# Designing a minibinder against ribosomal protein L24

An arginine, one residue from the C terminus, marks the binding site on this target, the bacterial 50S ribosomal protein L24. It lies among loops and short stretches of strand that mix charged and hydrophobic side chains. All structures and binding outcomes described here were computed, and none was measured experimentally.

Target sequence: MPPQVAKDVVSYCSSCKRDVLHTIVAMKEDRIVRVLCRSCKKEHAFRHTPEKKSAVRKSPAATTKERKRGEATAEDWRAEMYNSKHLSGKPYALDGLFEAGDKVVHRTFGTGIVKELISSDKMSVLFETGTKVLVRGISRK

Starting minibinder, 78 residues: SERYAIRQVKRVFLNFVKTGSEKLLIRQAMEVVKLFKGMSKEEKYDVIEEAFMIFMANNPMSVKRAMKALYTFYRLIQ

Computed backbone of the complex, before any changes:
């Protein structure tokens, strides 16, 4: 079912500094505008989980907090699955056409969401176990 | 069997990623393609692509070499 006022949605909460369950309190032209956090009870604008830009957090100088990073990834994945529970997803295929936001079903990693198209032959996909780089746009010849 | 063929294709991917030897890749791929006798063209693609997807799940840093090996298999079964 598409989102509606009074329904639940997972949104990023700045006060909680993570994705948590919210109640939709305002919509405009079928998009979610404001939400009420069910954890901290604050009302704020609907937000997706902040995506780290090409910032070098994964560089050789990246932090050593691997466990905490893994927990945040699983939380991000659960938020995406909750928000997309009305989608069945498309099977991952090497020649498949994908866009950011697509739900993908992978035989090994399970269900995930395409986060970005890195290049013509690569994309990052968020799975429960972490973000994976998958090959795409392969042409059989 | 199909499972055996998938394992042999995966082994060729691994060897090429490790060695970078195109001569070895072609030699091993030609031997492995012999396992495809009796398969339809679509079945051959399915074996090769299943092996590639399994290999990449376990070896995500090896995209460039793995893709070259994948295209080598594609050429051999056409």
């Amino acid at each position: 079912m598409p989102p509606q006022v009074a329904k639940d949605v997972v949104s990023y909460c700045s006060s909680c500094k993570r994705d948590v369950l919210h109640t939709i309190v305002a919509m405009k032209e079928d998009r979610i505008v404001r939400v009420l956090c069910r954890s901290c009870k604050k009302e704020h604008a609907f937000r997706h989980t902040p995506e780290k830009k090409s910032a070098v957090r994964k560089s050789p100088a990246a932090t050593t907090k691997e466990r905490k990073r893994g927990e945040a990834t699983a939380e991000d994945w659960r938020a995406e699955m909750y928000n997309s529970k009305h989608l069945s997803g498309k099977p991952y295929a090497l020649d498949g056409l994908f866009e950011a936001g697509d739900k993908v079903v992978h035989r090994t990693f399970g269900t995930g969401i395409v986060k970005e198209l890195i290049s013509s032959d690569k994309m990052s996909v968020l799975f429960e176990t972490g973000t994976k780089v998958l090959v795409r746009g392969i042409s059989r010849k | 069997s199909e499972r055996y063929a998938i394992r042999q294709v995966k082994r060729v991917f691994l060897n090429f990623v490790k060695t970078g030897s195109e001569k070895l890749l072609i030699r091993q791929a030609m031997e492995v393609v012999k396992l495809f006798k009796g398969m339809s063209k679509e079945e051959k693609y399915d074996v090769i692509e299943e092996a590639f997807m399994i290999f990449m799940a376990n070896n995500p840093m090896s995209v460039k070499r793995a893709m070259k090996a994948l295209y080598t298999f594609y050429r051999l079964i056409q």

The starting binder engaged the site through helices 3 and 4. Its E42 and E49 formed salt bridges with that arginine, target R140, while its Y45 and Y74 packed against it. Binder E50 paired with target R107, and binder F52 lay against target L94 and V135.

Each step changed the parent, meaning the best design so far. A variant replaced the parent only if it was predicted to bind better.

## Step 1: M53W

M53W, in helix 3, was predicted to impair binding. The methionine had packed against target Y92 and L94, but the variant could not be placed reliably on the target. A rigid indole may have been too bulky for this space.

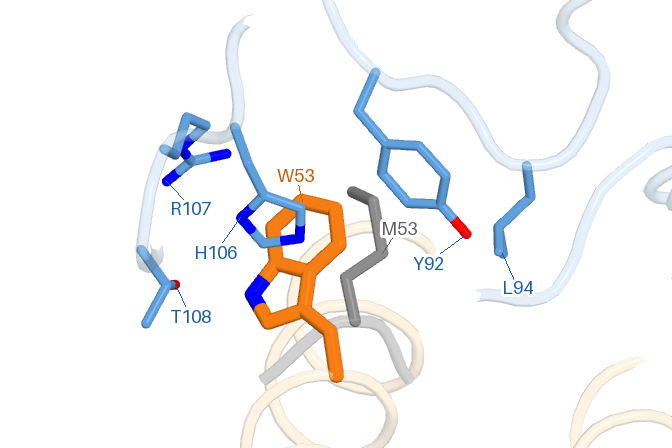
M53W near target Y92, L94 and H106, with the old side chain gray, the new one orange and target residues blue. Only one of the repeated predictions is pictured each time, with dashes for its possible hydrogen bonds; the description keeps to bonds found in a majority of the models.

## Step 2: A57V, V63A, L70R

Together, A57V, V63A and L70R had a negative predicted effect. A57 had met target T108 and F109, V63 had met K122 and V135, and L70 had grazed L94 and I138. No dependable complex emerged, and the added branching, lost bulk and new charge could not be judged separately.

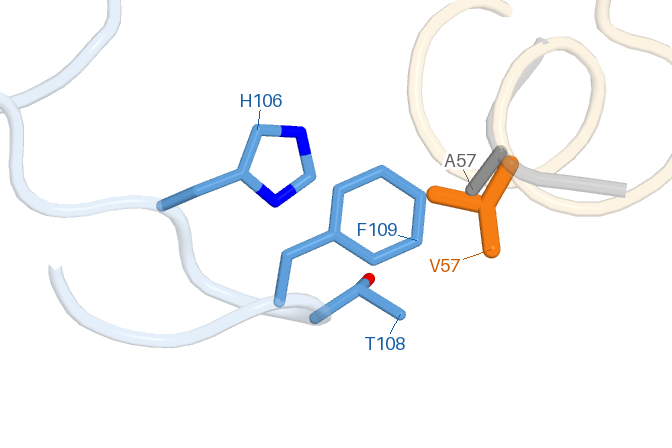
A57V, overlaid on the parent's pose, near target T108 and F109.

## Step 3: E42Y, M67W, Y74V

With E42Y, M67W and Y74V, the binder was predicted to bind more weakly, and its position became uncertain. The changes removed a carboxylate and a ring from around target R140 and enlarged the residue facing D121 and I138. Any of these could have contributed.

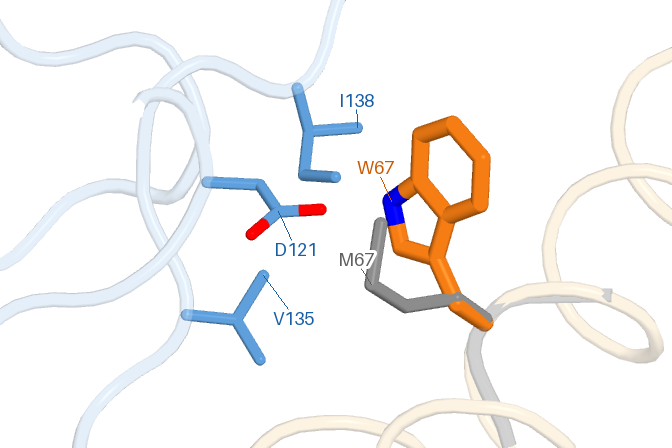
M67W, overlaid on the parent's pose, near target D121 and I138.

## Step 4: E49Q, E50V, Y71F

The predicted effect of E49Q, E50V and Y71F was negative. The glutamates had paired with target R140 and R107, and the Y71 hydroxyl had hydrogen-bonded to the S139 backbone. All these polar groups were altered or removed at once, and no clear binding mode remained.

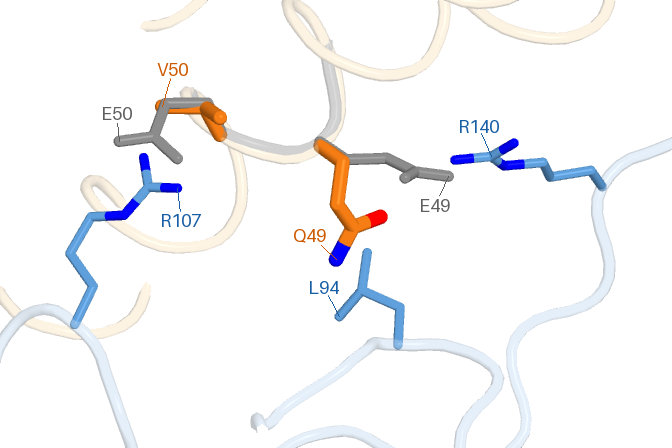
E49Q and E50V, overlaid on the parent's pose, near target L94, R107 and R140.

## Step 5: D46Q, E50W, Y74N

Combining D46Q, E50W and Y74N was predicted to impair binding, leaving the complex poorly defined. D46 had only brushed target R140, whereas E50 had paired with R107 and Y74 had covered I138 and R140. Lost negative charge and lost packing were both plausible causes.

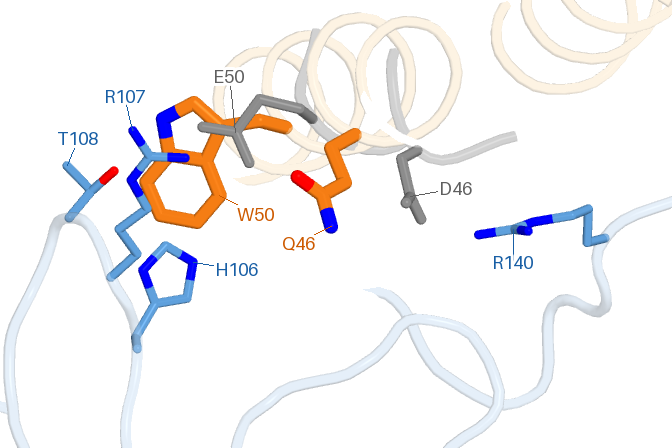
E50W and D46Q near target R107 and R140.

## Step 6: M53Y

The M53Y variant was predicted to bind more weakly and lacked a trustworthy pose. Like tryptophan, tyrosine apparently could not substitute for flexible methionine beside target Y92 and L94, suggesting little room for an aromatic ring.

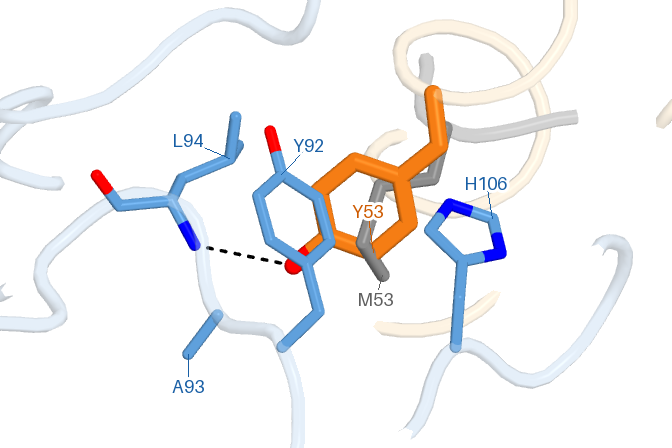
M53Y near target Y92, L94 and H106.

## Step 7: A57L

A57L left predicted binding essentially unchanged, so the parent was retained. Leucine packed against target T108 and F109 as alanine had, and binder L70 settled against I138. The extra bulk was tolerated without evident benefit.

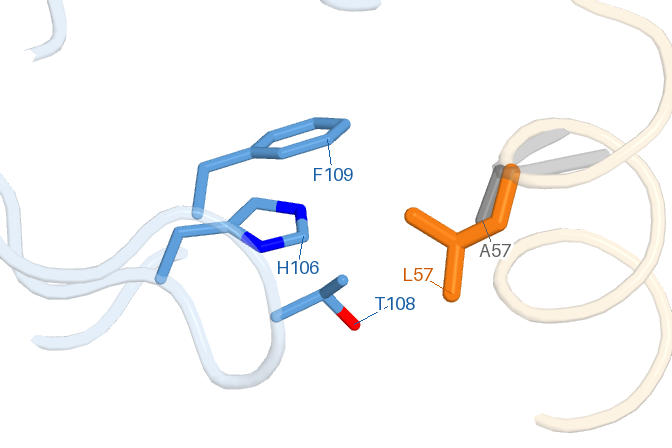
A57L near target T108 and F109, with the parent overlaid on the new pose.

## Step 8: Y45Q

Y45Q had a negative predicted effect. The tyrosine in helix 3 had packed against target R140, and without it the binder found no convincing placement. An aromatic face can support an arginine's flat, charged guanidinium group, which glutamine probably did less well.

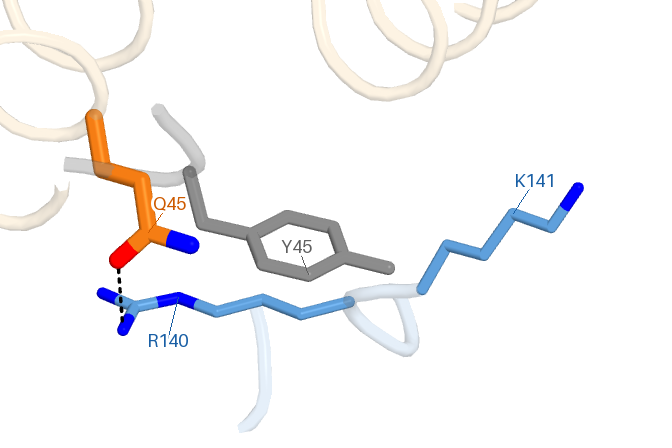
Y45Q near target R140 and K141.

## Step 9: Y45L, E49K, Y74H

Weaker binding was predicted for Y45L, E49K and Y74H together. All the original residues had contacted target R140, and the variant's pose was unreliable. Lysine might have repelled the arginine, but the simultaneous loss of both tyrosines obscured its share.

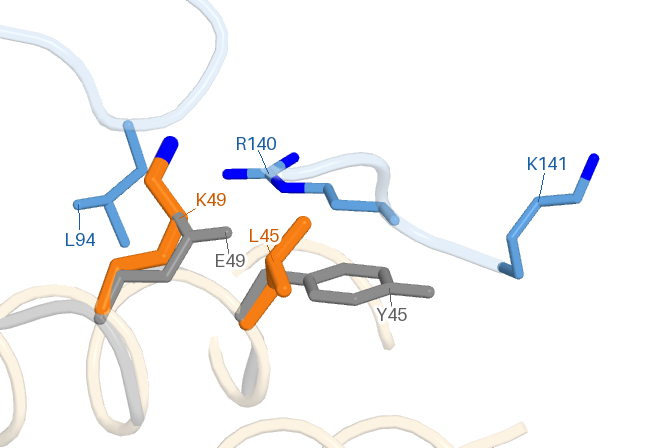
E49K and Y45L, overlaid on the parent's pose, near target L94 and R140.

## Step 10: E49I

On its own, E49I was predicted to impair binding, and no well-defined complex resulted. Glutamate had both packed on target L94 and paired with R140. Isoleucine could offer only the packing, which suggested that the charge mattered.

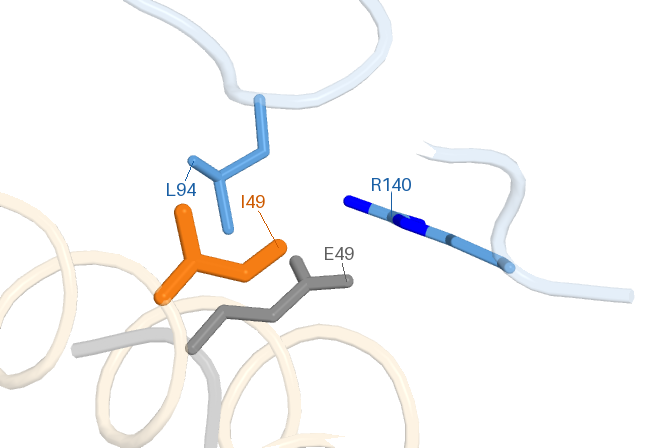
E49I near target L94 and R140.

## Step 11: E49Y, A57Y, Y71L

For E49Y, A57Y and Y71L, the predicted effect was negative. The set removed a salt-bridge partner of target R140, put a large ring where alanine had met T108 and F109, and deleted the hydroxyl bonded to S139. The uncertain model could not distinguish among these causes.

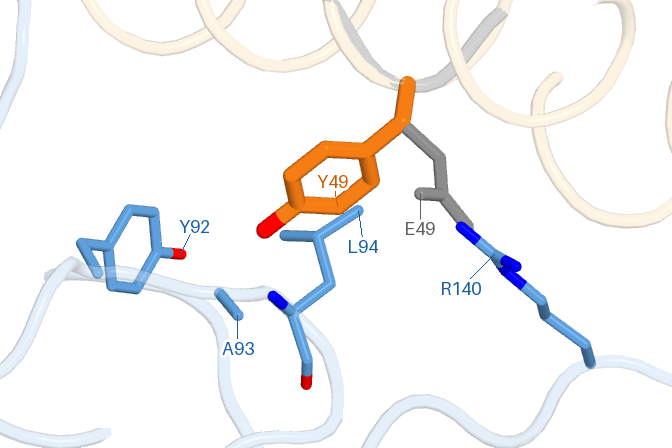
E49Y, overlaid on the parent's pose, near target L94 and R140.

## Step 12: V17K, E49D, M67K

V17K, E49D and M67K together were predicted to improve binding, and this variant became the parent. The shorter D49 kept both the packing on target L94 and the salt bridge with R140. K67, in helix 4, retained contact with I138 but not D121, while position 17, in helix 1, made no lasting contact before or after.

Elsewhere, binder D46 gained a salt bridge with R140, M53 reached target A93, and Y71 lost its hydrogen bond to S139. Closer charge pairing around R140 may have helped, although no single change could be credited.

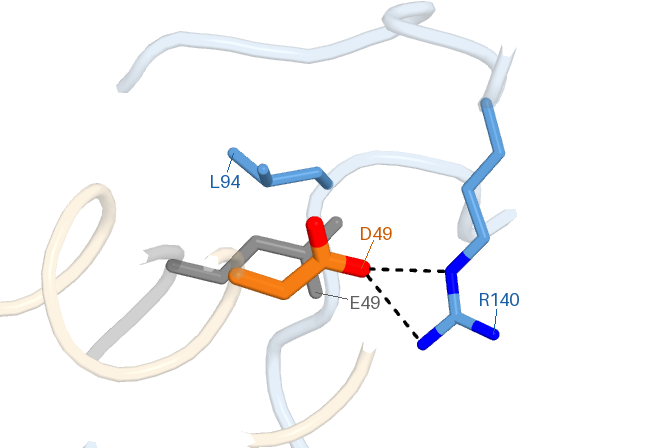
E49D near target L94 and R140.

## Step 13: K44A

The K44A variant was predicted to bind more tightly and was carried forward. Neither residue at this helix 3 position steadily touched the target. However, binder K67 now packed on target D121, L70 packed on L94, and Q78 hydrogen-bonded to the R140 backbone. The benefit was presumably indirect, perhaps from alanine's preference for helices or from less positive charge near a basic site.

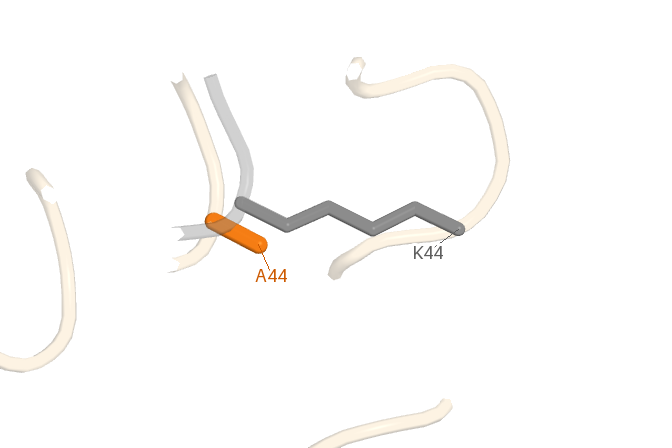
K44A, with no target residue close enough to be drawn.

## Step 14: Y74Q

Y74Q was predicted to impair binding severely. The ring in helix 4 had packed against target I138 and R140, and the glutamine variant had no credible pose. This isolated change suggested that the broad tyrosine surface was important, consistent with the earlier variants carrying valine, asparagine or histidine here.

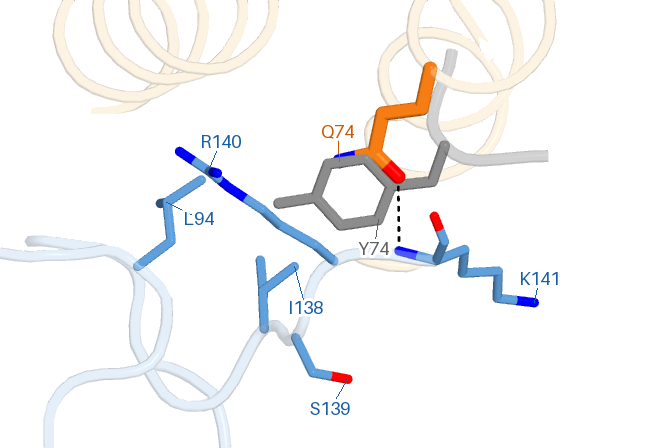
Y74Q near target I138 and R140.

## Step 15: E42H, Y45M, E50I

The predicted effect of E42H, Y45M and E50I was strongly negative, with no reliable placement. In this parent, E42 only skimmed target R140, but Y45 packed on it and hydrogen-bonded to its backbone, while E50 paired with R107. Support for both arginines was probably weakened at once.

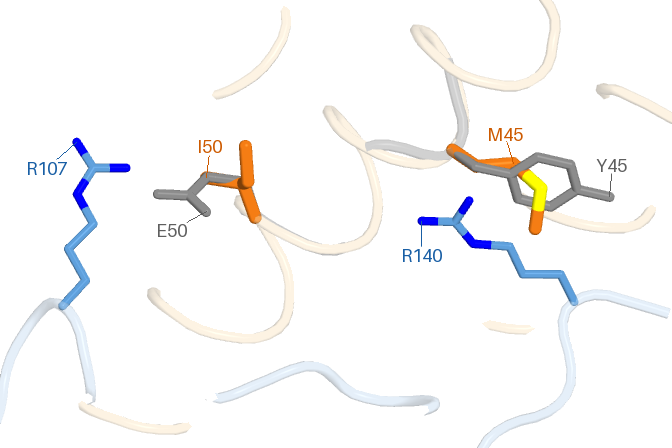
Y45M and E50I, overlaid on the parent's pose, near target R107 and R140.

## Step 16: L70W

With L70W, the binder was predicted to bind far more weakly. Leucine had fitted against target L94 and I138, whereas the tryptophan variant's orientation was unresolved. The larger ring may have kept helix 4 from seating.

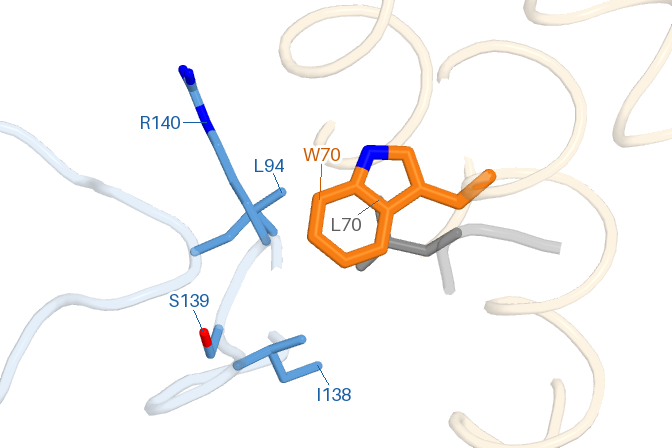
L70W near target L94 and I138.

## Step 17: A66G

A66G was predicted to impair binding greatly, although neither residue held a target contact. Binder Y45 lost its hydrogen bond to R140, A57 left T108, and V63 traded V135 for D121, while F52 reached I138 and M56 reached V135. These mixed shifts did not explain so large an effect, but glycine may have destabilized helix 4.

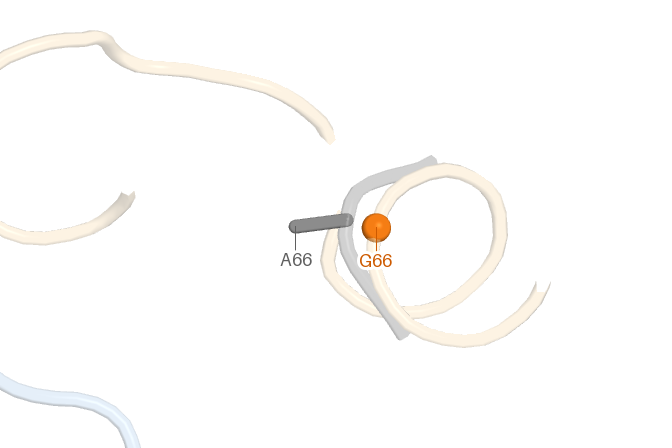
A66G, with no target residue close enough to be drawn.

## Step 18: M53S

M53S had a positive predicted effect and gave the next parent. Serine kept contact with target Y92, gave up L94 and hydrogen-bonded to H106. The binder shifted, so that E2 formed a salt bridge with target R107, E50 hydrogen-bonded to T108, and I54 packed on T108. Meanwhile, Y45 lost its hydrogen bond to R140, and the A57–T108 and V63–V135 contacts disappeared.

A small polar residue seemingly allowed a better seating, in keeping with the poorer predictions for tryptophan and tyrosine here.

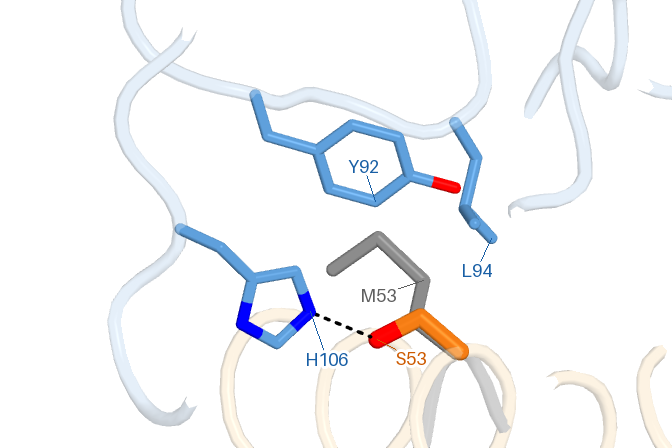
M53S near target Y92, L94 and H106, with the parent overlaid on the new pose.

## Step 19: E2Q, Y45I, N58S

The variant with E2Q, Y45I and N58S was predicted to bind more weakly. Q2 lost the salt bridge with target R107, and position 58 had no persistent contact either way. I45 still packed on R140 and binder K67 gained contact with I138, but E42 and D46 no longer paired with R140. Poorer charge pairing was a likely cause, though it could not be assigned to one change.

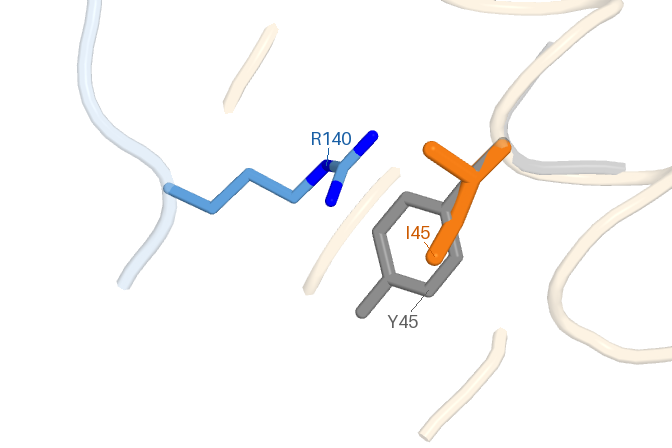
Y45I near target R140.

## The final design

The best design came from step 18 and carried V17K, K44A, E49D, M53S and M67K. Its interface was modelled with confidence, and it was predicted to bind far more tightly than the starting binder.

Final sequence: SERYAIRQVKRVFLNFKKTGSEKLLIRQAMEVVKLFKGMSKEEAYDVIDEAFSIFMANNPMSVKRAKKALYTFYRLIQ

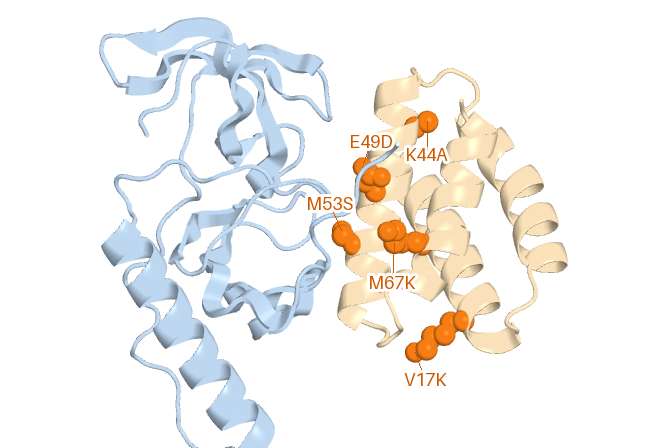
The final complex, with the target pale blue, the binder pale orange and side chains that differ from the start shown as orange spheres.

## What the target wants from a binder

The predictions favored surrounding target R140 with carboxylates and aromatic rings, supplied by binder E42, D46, D49, Y45 and Y74. Single changes supported the acid at 49 and both tyrosines most directly. Target R107 was likewise met by acids, E2 and E50, although these were changed only in combinations.

Beside target Y92 and H106, the predictions preferred a small hydrogen-bonding residue at binder position 53. Hydrophobic packing completed the interface, with binder F52 and M56 at target V135, I54 and A57 at F109, and V63 at I138. Binder Y71 hydrogen-bonded to the S139 backbone. Away from the contacts, alanine was favored at binder positions 44 and 66.

The predictions argued against large aromatic residues at 53, tryptophan at 70, glycine at 66, and stripping the acids or tyrosines from around the target's arginines.